Side-chain substitutions in a nanobody against a JAB domain-containing protein

The surface covered by the nanobody on its target, a JAB domain-containing protein, comprised a helix bearing aromatic side chains, a largely hydrophobic pocket between strands and another helix, and flanking polar loops.

Target sequence: MQLKLDQYDILIHPEPLAILEKFTQNKPKLPEAGGVILGKIIDGQINITKLSVPTPLDRCSRTNFERHKTSAQIILDYEFYNSNGQTVYLGEWHTHPEPFPTPSGTDLKMIDSQFRNNDLRTDFLLLVIKGTSGMYLRMVNNKGFRELRLTL

Starting nanobody: QVQLVESGGGLVQAGGSLRLSCAASGATVSDYTATWFRQAPGKEREFVAAVLQFTGKTTYLPSVKGRFTISRDNAKNTVYLQMSSLKPEDTAVYYCGGMQIVSSRGFGFYFYWGQGTQVTVSS

Predicted complex (target, then binder):
Amino acid sequence: MQLKLDQYDILIHPEPLAILEKFTQNKPKLPEAGGVILGKIIDGQINITKLSVPTPLDRCSRTNFERHKTSAQIILDYEFYNSNGQTVYLGEWHTHPEPFPTPSGTDLKMIDSQFRNNDLRTDFLLLVIKGTSGMYLRMVNNKGFRELRLTL
Amino acid sequence: QVQLVESGGGLVQAGGSLRLSCAASGATVSDYTATWFRQAPGKEREFVAAVLQFTGKTTYLPSVKGRFTISRDNAKNTVYLQMSSLKPEDTAVYYCGGMQIVSSRGFGFYFYWGQGTQVTVSS
């Protein structure tokens, strides 16, 4: 999936898209899912190449997801090692049970705060929220923020 | 607040050796994946070496593999980059870094950076 956001071209690879679809909260009992977004920048294009998936060590409910930090660190380290440092942390993803997801005020405060308080490998952070019929994408960078709302 | 402070840079002749140090405070070096990057004038910052938190495995930029060695000294809370067989193309500002997931909530990922130390390799 090719997207344009601010000065960046974003390519979401097939495997990340399949993960977003697999964990969509499209039934009343499904818990919130989430994880980290990993990828690399090639010729100025942001390539989202991996999403971490929920594990039994995570804590989740219908409306909350807490990814296990040791598991997330191991996945980050594995992808970084296997790419000789090219595949890096790009942000976080999670699901919402509504068709067209809207980030909470807490989600927005967290991404803004993390961007301001970190020297990142990249000059941006991403938030991806998958709803049942759509997807929300937010980027925070040194010029502020941009967002996209997509029907899938 | 995590601080990383590099030292040990300088001027060295081709074929020579240097050891860079990265002293950490506010974090324990065994609790994050430690890295080195470098930036030559007019170029983008490039990955040089890493030592993984949990496995202790190392990975290197292909052009420095066999010449550079990254290591951790937990007692001194310090990461090292031992550089040998230095070449003029190794001339750069070298930055130590660290990658750590510190929270299960939200954006609990941190990348720590040092201020950089200059390495100049004369021919």

All structures and effects on binding were computed rather than measured. Numbering is sequential along each chain, not by an antibody scheme, and residues belong to the binder unless assigned to the target.

Initially, CDR1, CDR2 and framework F47 covered the target helix around D77, F80 and Y81. CDR3 ran from target R67 to R121, placing F107 in the pocket. This design was the first baseline, the best so far, on which each step was made.

The first step, M to L at position 99 and F to E at position 111, greatly weakened the predicted interaction. In CDR3, M99 had rested on target F80 and F111 on target R121. No reliable complex emerged, so neither substitution could be singled out.

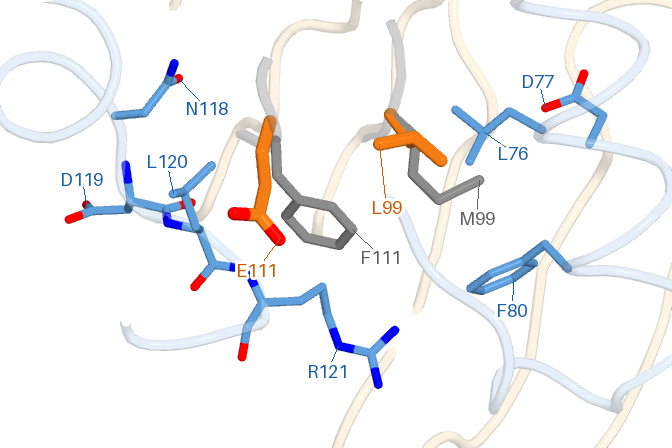
Substitutions to L99 and E111, overlaid near target F80 and R121, with old side chains gray, new ones orange and target residues blue. Each close-up shows one of several predicted models, with close polar atoms joined by dashes; the discussion ignores those that don't recur across predictions.

Combining Y to F at position 32, M to R at 99, Q to E at 100 and Y to K at 110 seemed to hurt predicted binding badly. Y32 and Q100 had made little contact, while Y110 had lain against target N118. The pose was uncertain, but a charge beside target F80 may have been costly.

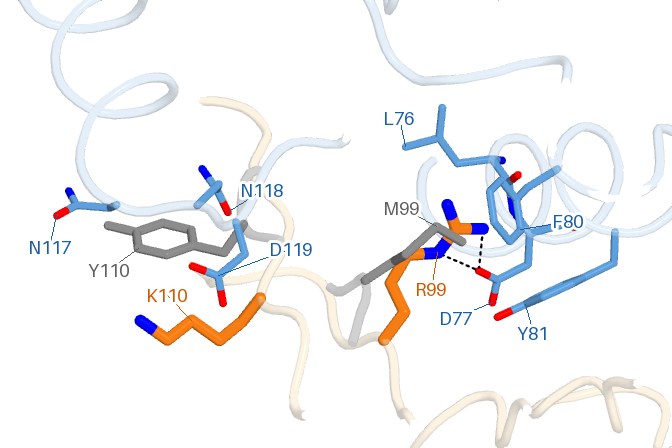
Substitutions to R99 and K110, with target F80 and N118.

With Q to F at position 100 and Y to K at 110, the binder was predicted to associate far less readily. Q100 had only grazed target Q73. Added bulk there or lost aromatic packing on target N118 could have mattered, but no dependable structure distinguished them.

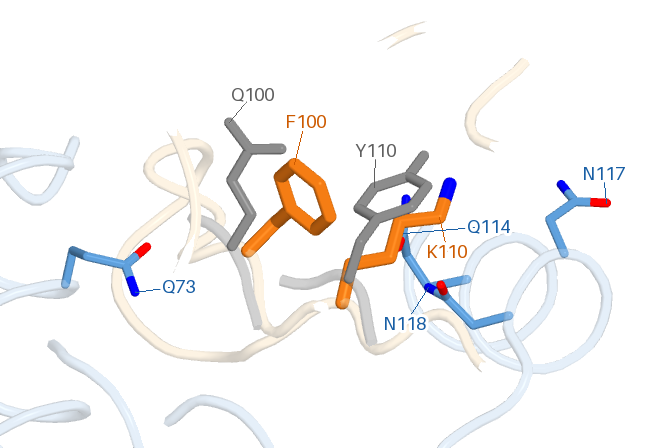
Substitutions to F100 and K110, overlaid near target Q73 and N118.

Changing S to D at position 104 and F to W at 111 helped predicted binding, giving a new baseline. D104 kept the backbone pairing with target R67, while its other hydrogen bond moved to the backbone of target K69. The larger W111 reached target F80 as well as R121, and its backbone bonded to target N118. Either substitution could have supplied the gain.

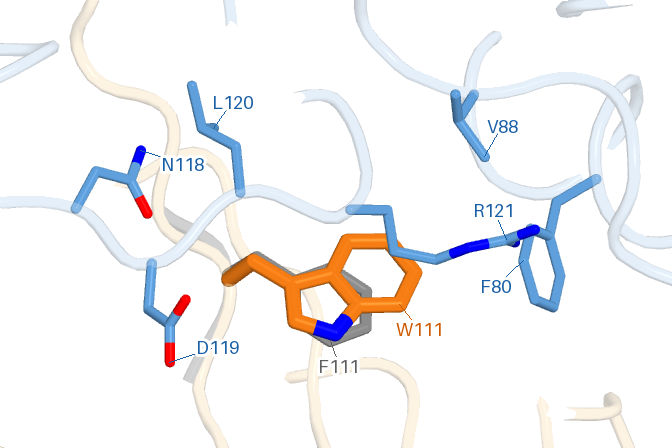
Substitution to W111, with target F80, N118 and R121.

In the presence of Q to R at position 100 and D to S at 104, modelled binding appeared diminished. R100 still only brushed target Q73, while serine bonded to the backbone of target R67 instead of K69. This suggested, without isolating it, a benefit from aspartate.

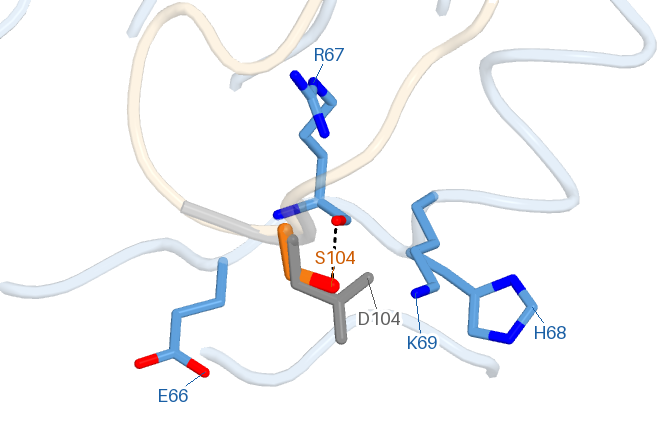
Substitution to S104, with target R67 and K69.

Where M to F at position 99 and W to E at 111 were made, predicted affinity climbed, and both entered the baseline. F99 lay against target L76 and F80, a hydrophobic patch suited to a ring. E111 gave up target F80 but met L120 and hydrogen-bonded to the backbone of target R121. Glutamate had also featured in the first step's large loss, so its effect apparently depended on its neighbors.

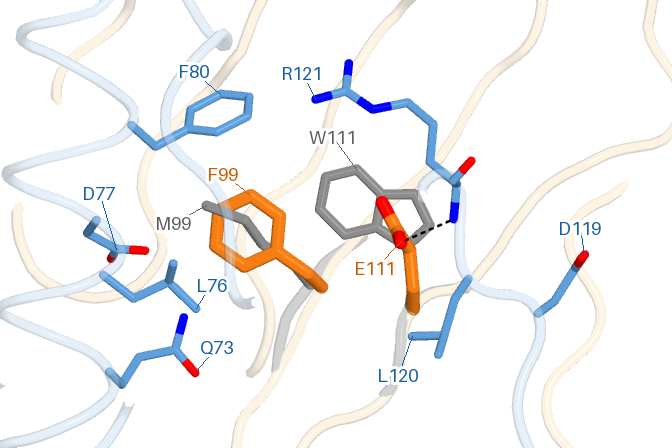
Substitutions to F99 and E111, with target L76, F80, L120 and R121.

The variant with D to E at position 104 and G to Y at 106 lost much of the baseline's predicted strength. Both original residues had made backbone hydrogen bonds to target R67. No trustworthy pose remained; tyrosine may have been too large for this turn of CDR3.

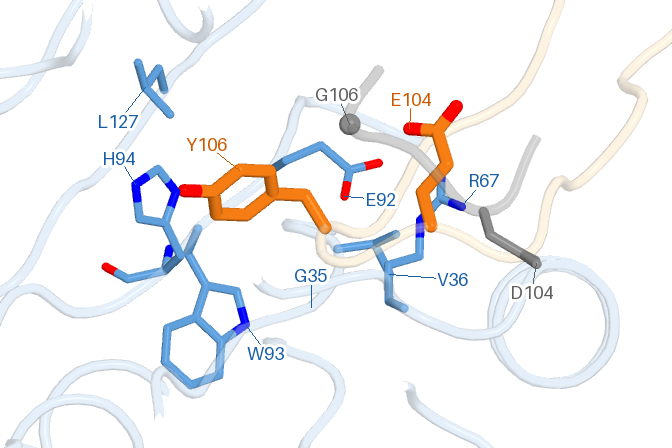
Substitutions to E104 and Y106, overlaid near target R67 and E92.

Substituting T to N at position 33 and F to Y at 107 seemed very harmful to predicted binding. T33 in CDR1 had hydrogen-bonded to target D77, and F107 had nestled among target M110, I111 and L125 to L127. Burying a hydroxyl there was plausibly costly, although the variant could not be placed reliably.

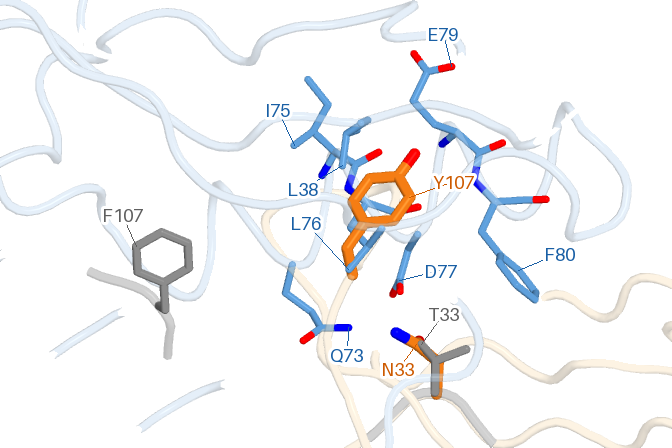
Substitutions to N33 and Y107, overlaid near target L76, D77 and F80.

With Q to F at position 53 and G to I at 106, computed association was far poorer. Backbone hydrogen bonds from Q53 in CDR2 to target D77 and from G106 to target R67 gave way to packing on target Y78 and I75, respectively. The new hydrophobic contacts apparently did not compensate for a displaced CDR3.

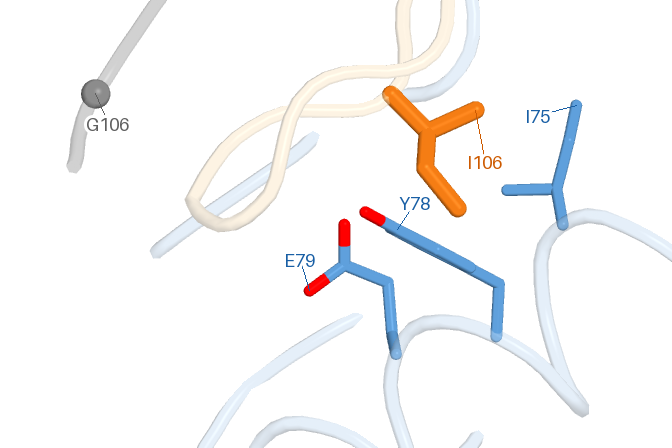
Substitution to I106, with the old binder overlaid, near target I75 and Y78.

Changing F to M at position 99 and Y to K at 110 neither clearly helped nor hurt predicted binding, and the baseline stood. M99 kept target F80, lost target L76 and formed a backbone bond to target Q73. K110 traded tyrosine's contacts with target Q114 and N117 for a hydrogen bond to the latter's backbone. These exchanges may have balanced.

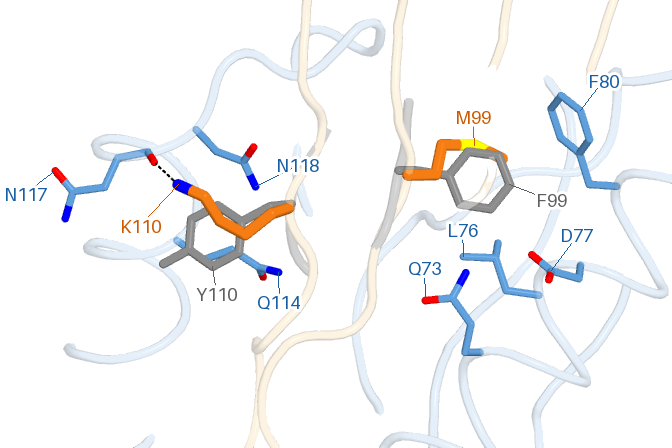
Substitutions to M99 and K110, with target Q73, F80 and N117.

After T to D at position 59 and G to N at 108, modelled binding appeared greatly diminished. T59 in CDR2 had leaned on target Y81, while G108 had scarcely met the target. A charge against the ring or a crowded turn could have been responsible, but the pose was unresolved.

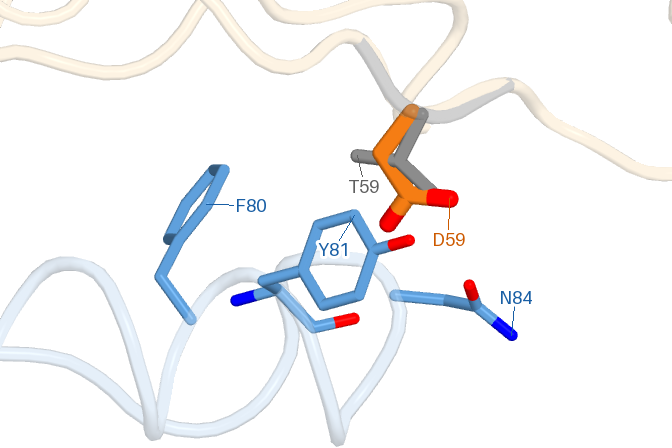
Substitution to D59, overlaid near target Y81 and N84.

Where Q to K at position 53, F to Y at 54, F to I at 99 and D to Q at 104 were combined, predicted affinity fell sharply. F54 had covered target T70 and I74, and the others had held target D77, F80 and R67. Without a credible complex, the contacts offered no explanation.

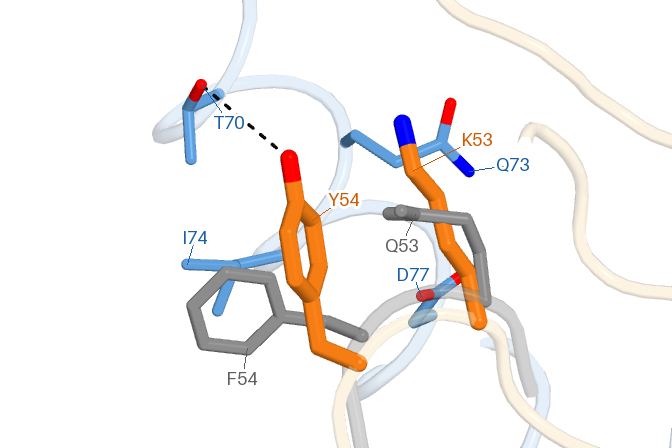
Substitutions to K53 and Y54, with target T70, I74 and D77.

The variant carrying S to T at position 103, D to E at 104, F to Y at 109 and E to R at 111 made a far weaker predicted interaction. F109 had sat among target L76, Y89 and L120, and E111 beside target R121. A buried hydroxyl and repulsion between arginines were possible causes, though its placement was uncertain.

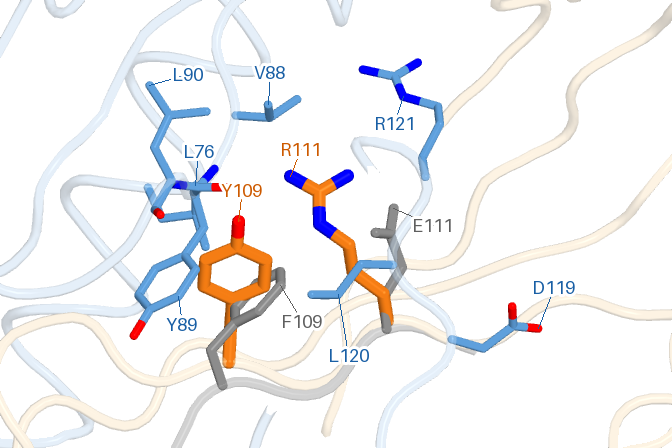
Substitutions to Y109 and R111, overlaid near target Y89, L120 and R121.

Pairing S to T at position 103 with G to D at 106 seemed to damage predicted binding severely. Both positions lost their backbone bonds to target R67 and found no lasting partner. Aspartate may have been repelled by the nearby target E92.

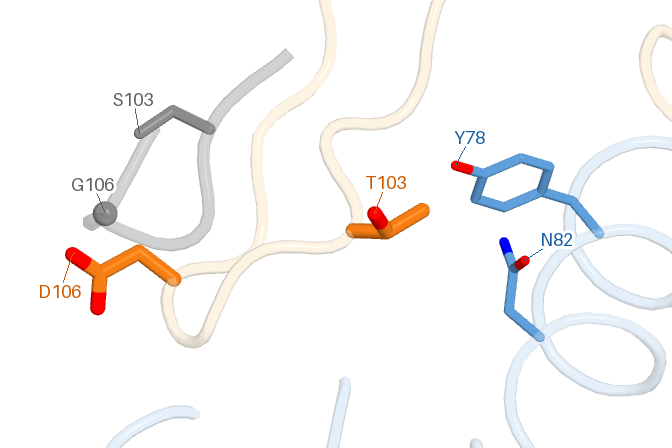
Substitutions to T103 and D106, with the old binder overlaid, near target Y78 and N82.

With R to W at position 105 and F to W at 109, the binder was expected to associate much less readily. R105 had rested on target E66. No convincing pose was found, perhaps because tryptophan overfilled the space that F109 had occupied.

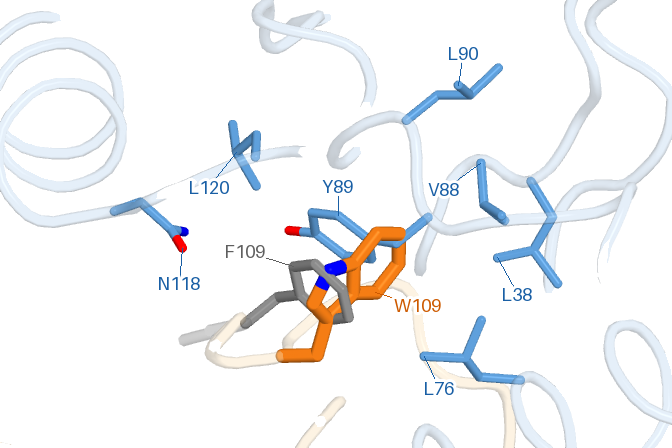
Substitution to W109, overlaid near target L76, Y89 and L120.

Together, T to S at position 28, F to Y at 54, G to P at 106 and Y to K at 110 improved predicted binding and became the baseline. S28 made no stable contact. Y54 touched target Q73 alongside T70 and I74, and K110 again bonded to the backbone of target N117. P106 exchanged glycine's bond to target R67 for packing against target E92 and M110. Unlike tyrosine, isoleucine or aspartate, compact proline may have steadied the turn, although its contribution was not isolated.

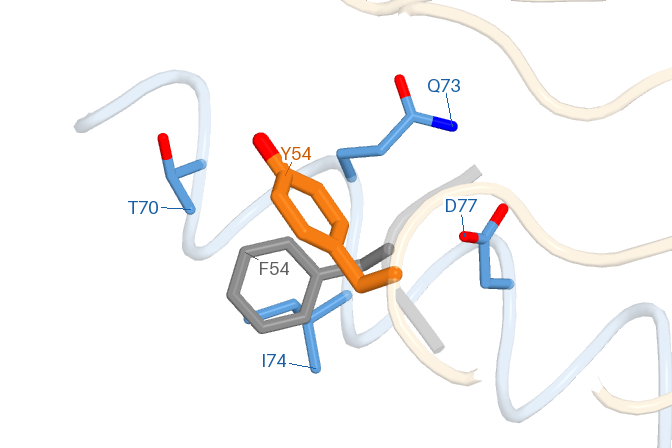
Substitution to Y54, with target T70, Q73 and I74.

In the presence of L to M at position 52, F to L at 99, S to N at 103 and F to Y at 107, computed binding appeared much reduced. The binder sat differently: M52 left target D77 and Y81, L99 left target F80, and N103 lost target R67. Y107 lay outside the pocket, hydrogen-bonded to target E79, consistent with the pocket disfavoring a hydroxyl.

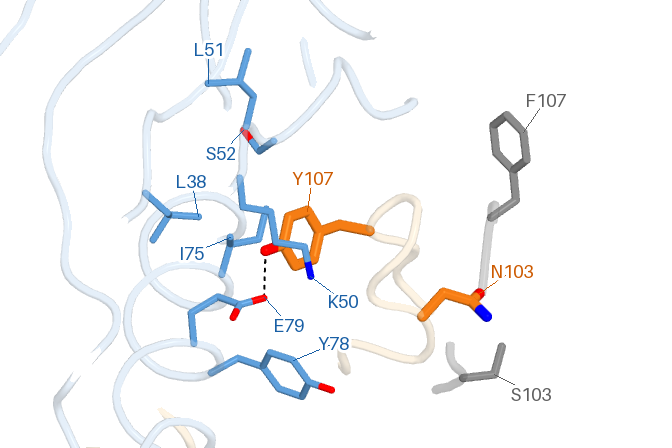
Substitutions to N103 and Y107, with the old binder overlaid, near target K50, I75 and E79.

Where T to Y at position 58, F to M at 99, D to P at 104 and G to S at 108 were made, predicted affinity dropped steeply. In an altered pose, M99 moved toward target L57 and I74, P104 met target Y78, and Y58 and S108 lacked steady partners. Proline, having no amide hydrogen, may have broken the backbone pairing with target R67.

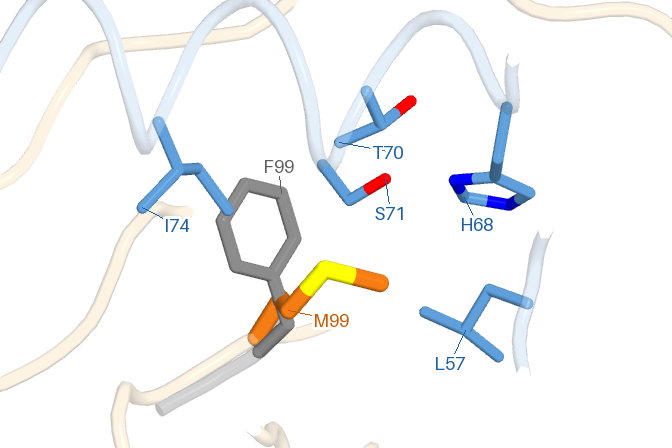
Substitution to M99, with the old binder overlaid, near target L57, T70 and I74.

The best design carried S28, Y54, F99, D104, P106, K110 and E111. Its interface was confidently modelled, and its predicted binding far exceeded that of the start.

Final nanobody: QVQLVESGGGLVQAGGSLRLSCAASGASVSDYTATWFRQAPGKEREFVAAVLQYTGKTTYLPSVKGRFTISRDNAKNTVYLQMSSLKPEDTAVYYCGGFQIVSDRPFGFKEYWGQGTQVTVSS

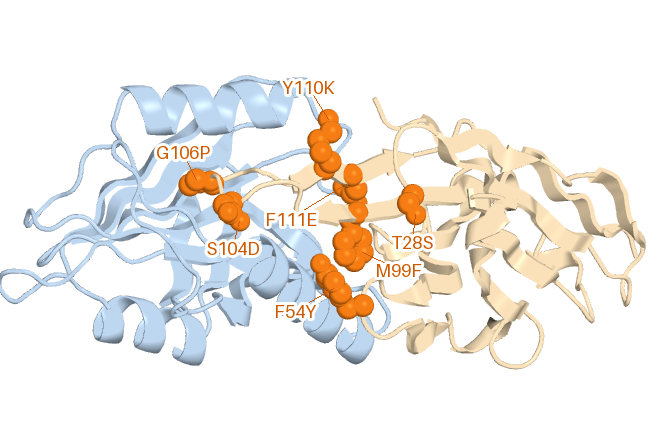
The final complex, with target pale blue, binder pale orange and side chains differing from the start as orange spheres.

The predictions favored hydrophobic anchors in CDR3: F107 in the pocket, I101 and F109 against target L76 and Y89, and F99 on target F80, where methionine also served. Along the helix, they favored keeping T33 at target D77, L52 and T59 at target Y81, and an aromatic residue at 54. Around target R67, they favored the backbone bonds of S103, D104 and G108, with proline or glycine at 106. K110, E111 and framework F37 and W113 held the target from N117 to R121.

Designs fared poorly with a hydroxyl at 107, a larger ring at 109, a bulky or acidic residue at 106, or replacements at 103 or 108. Because substitutions always came in groups, these preferences remained inferences.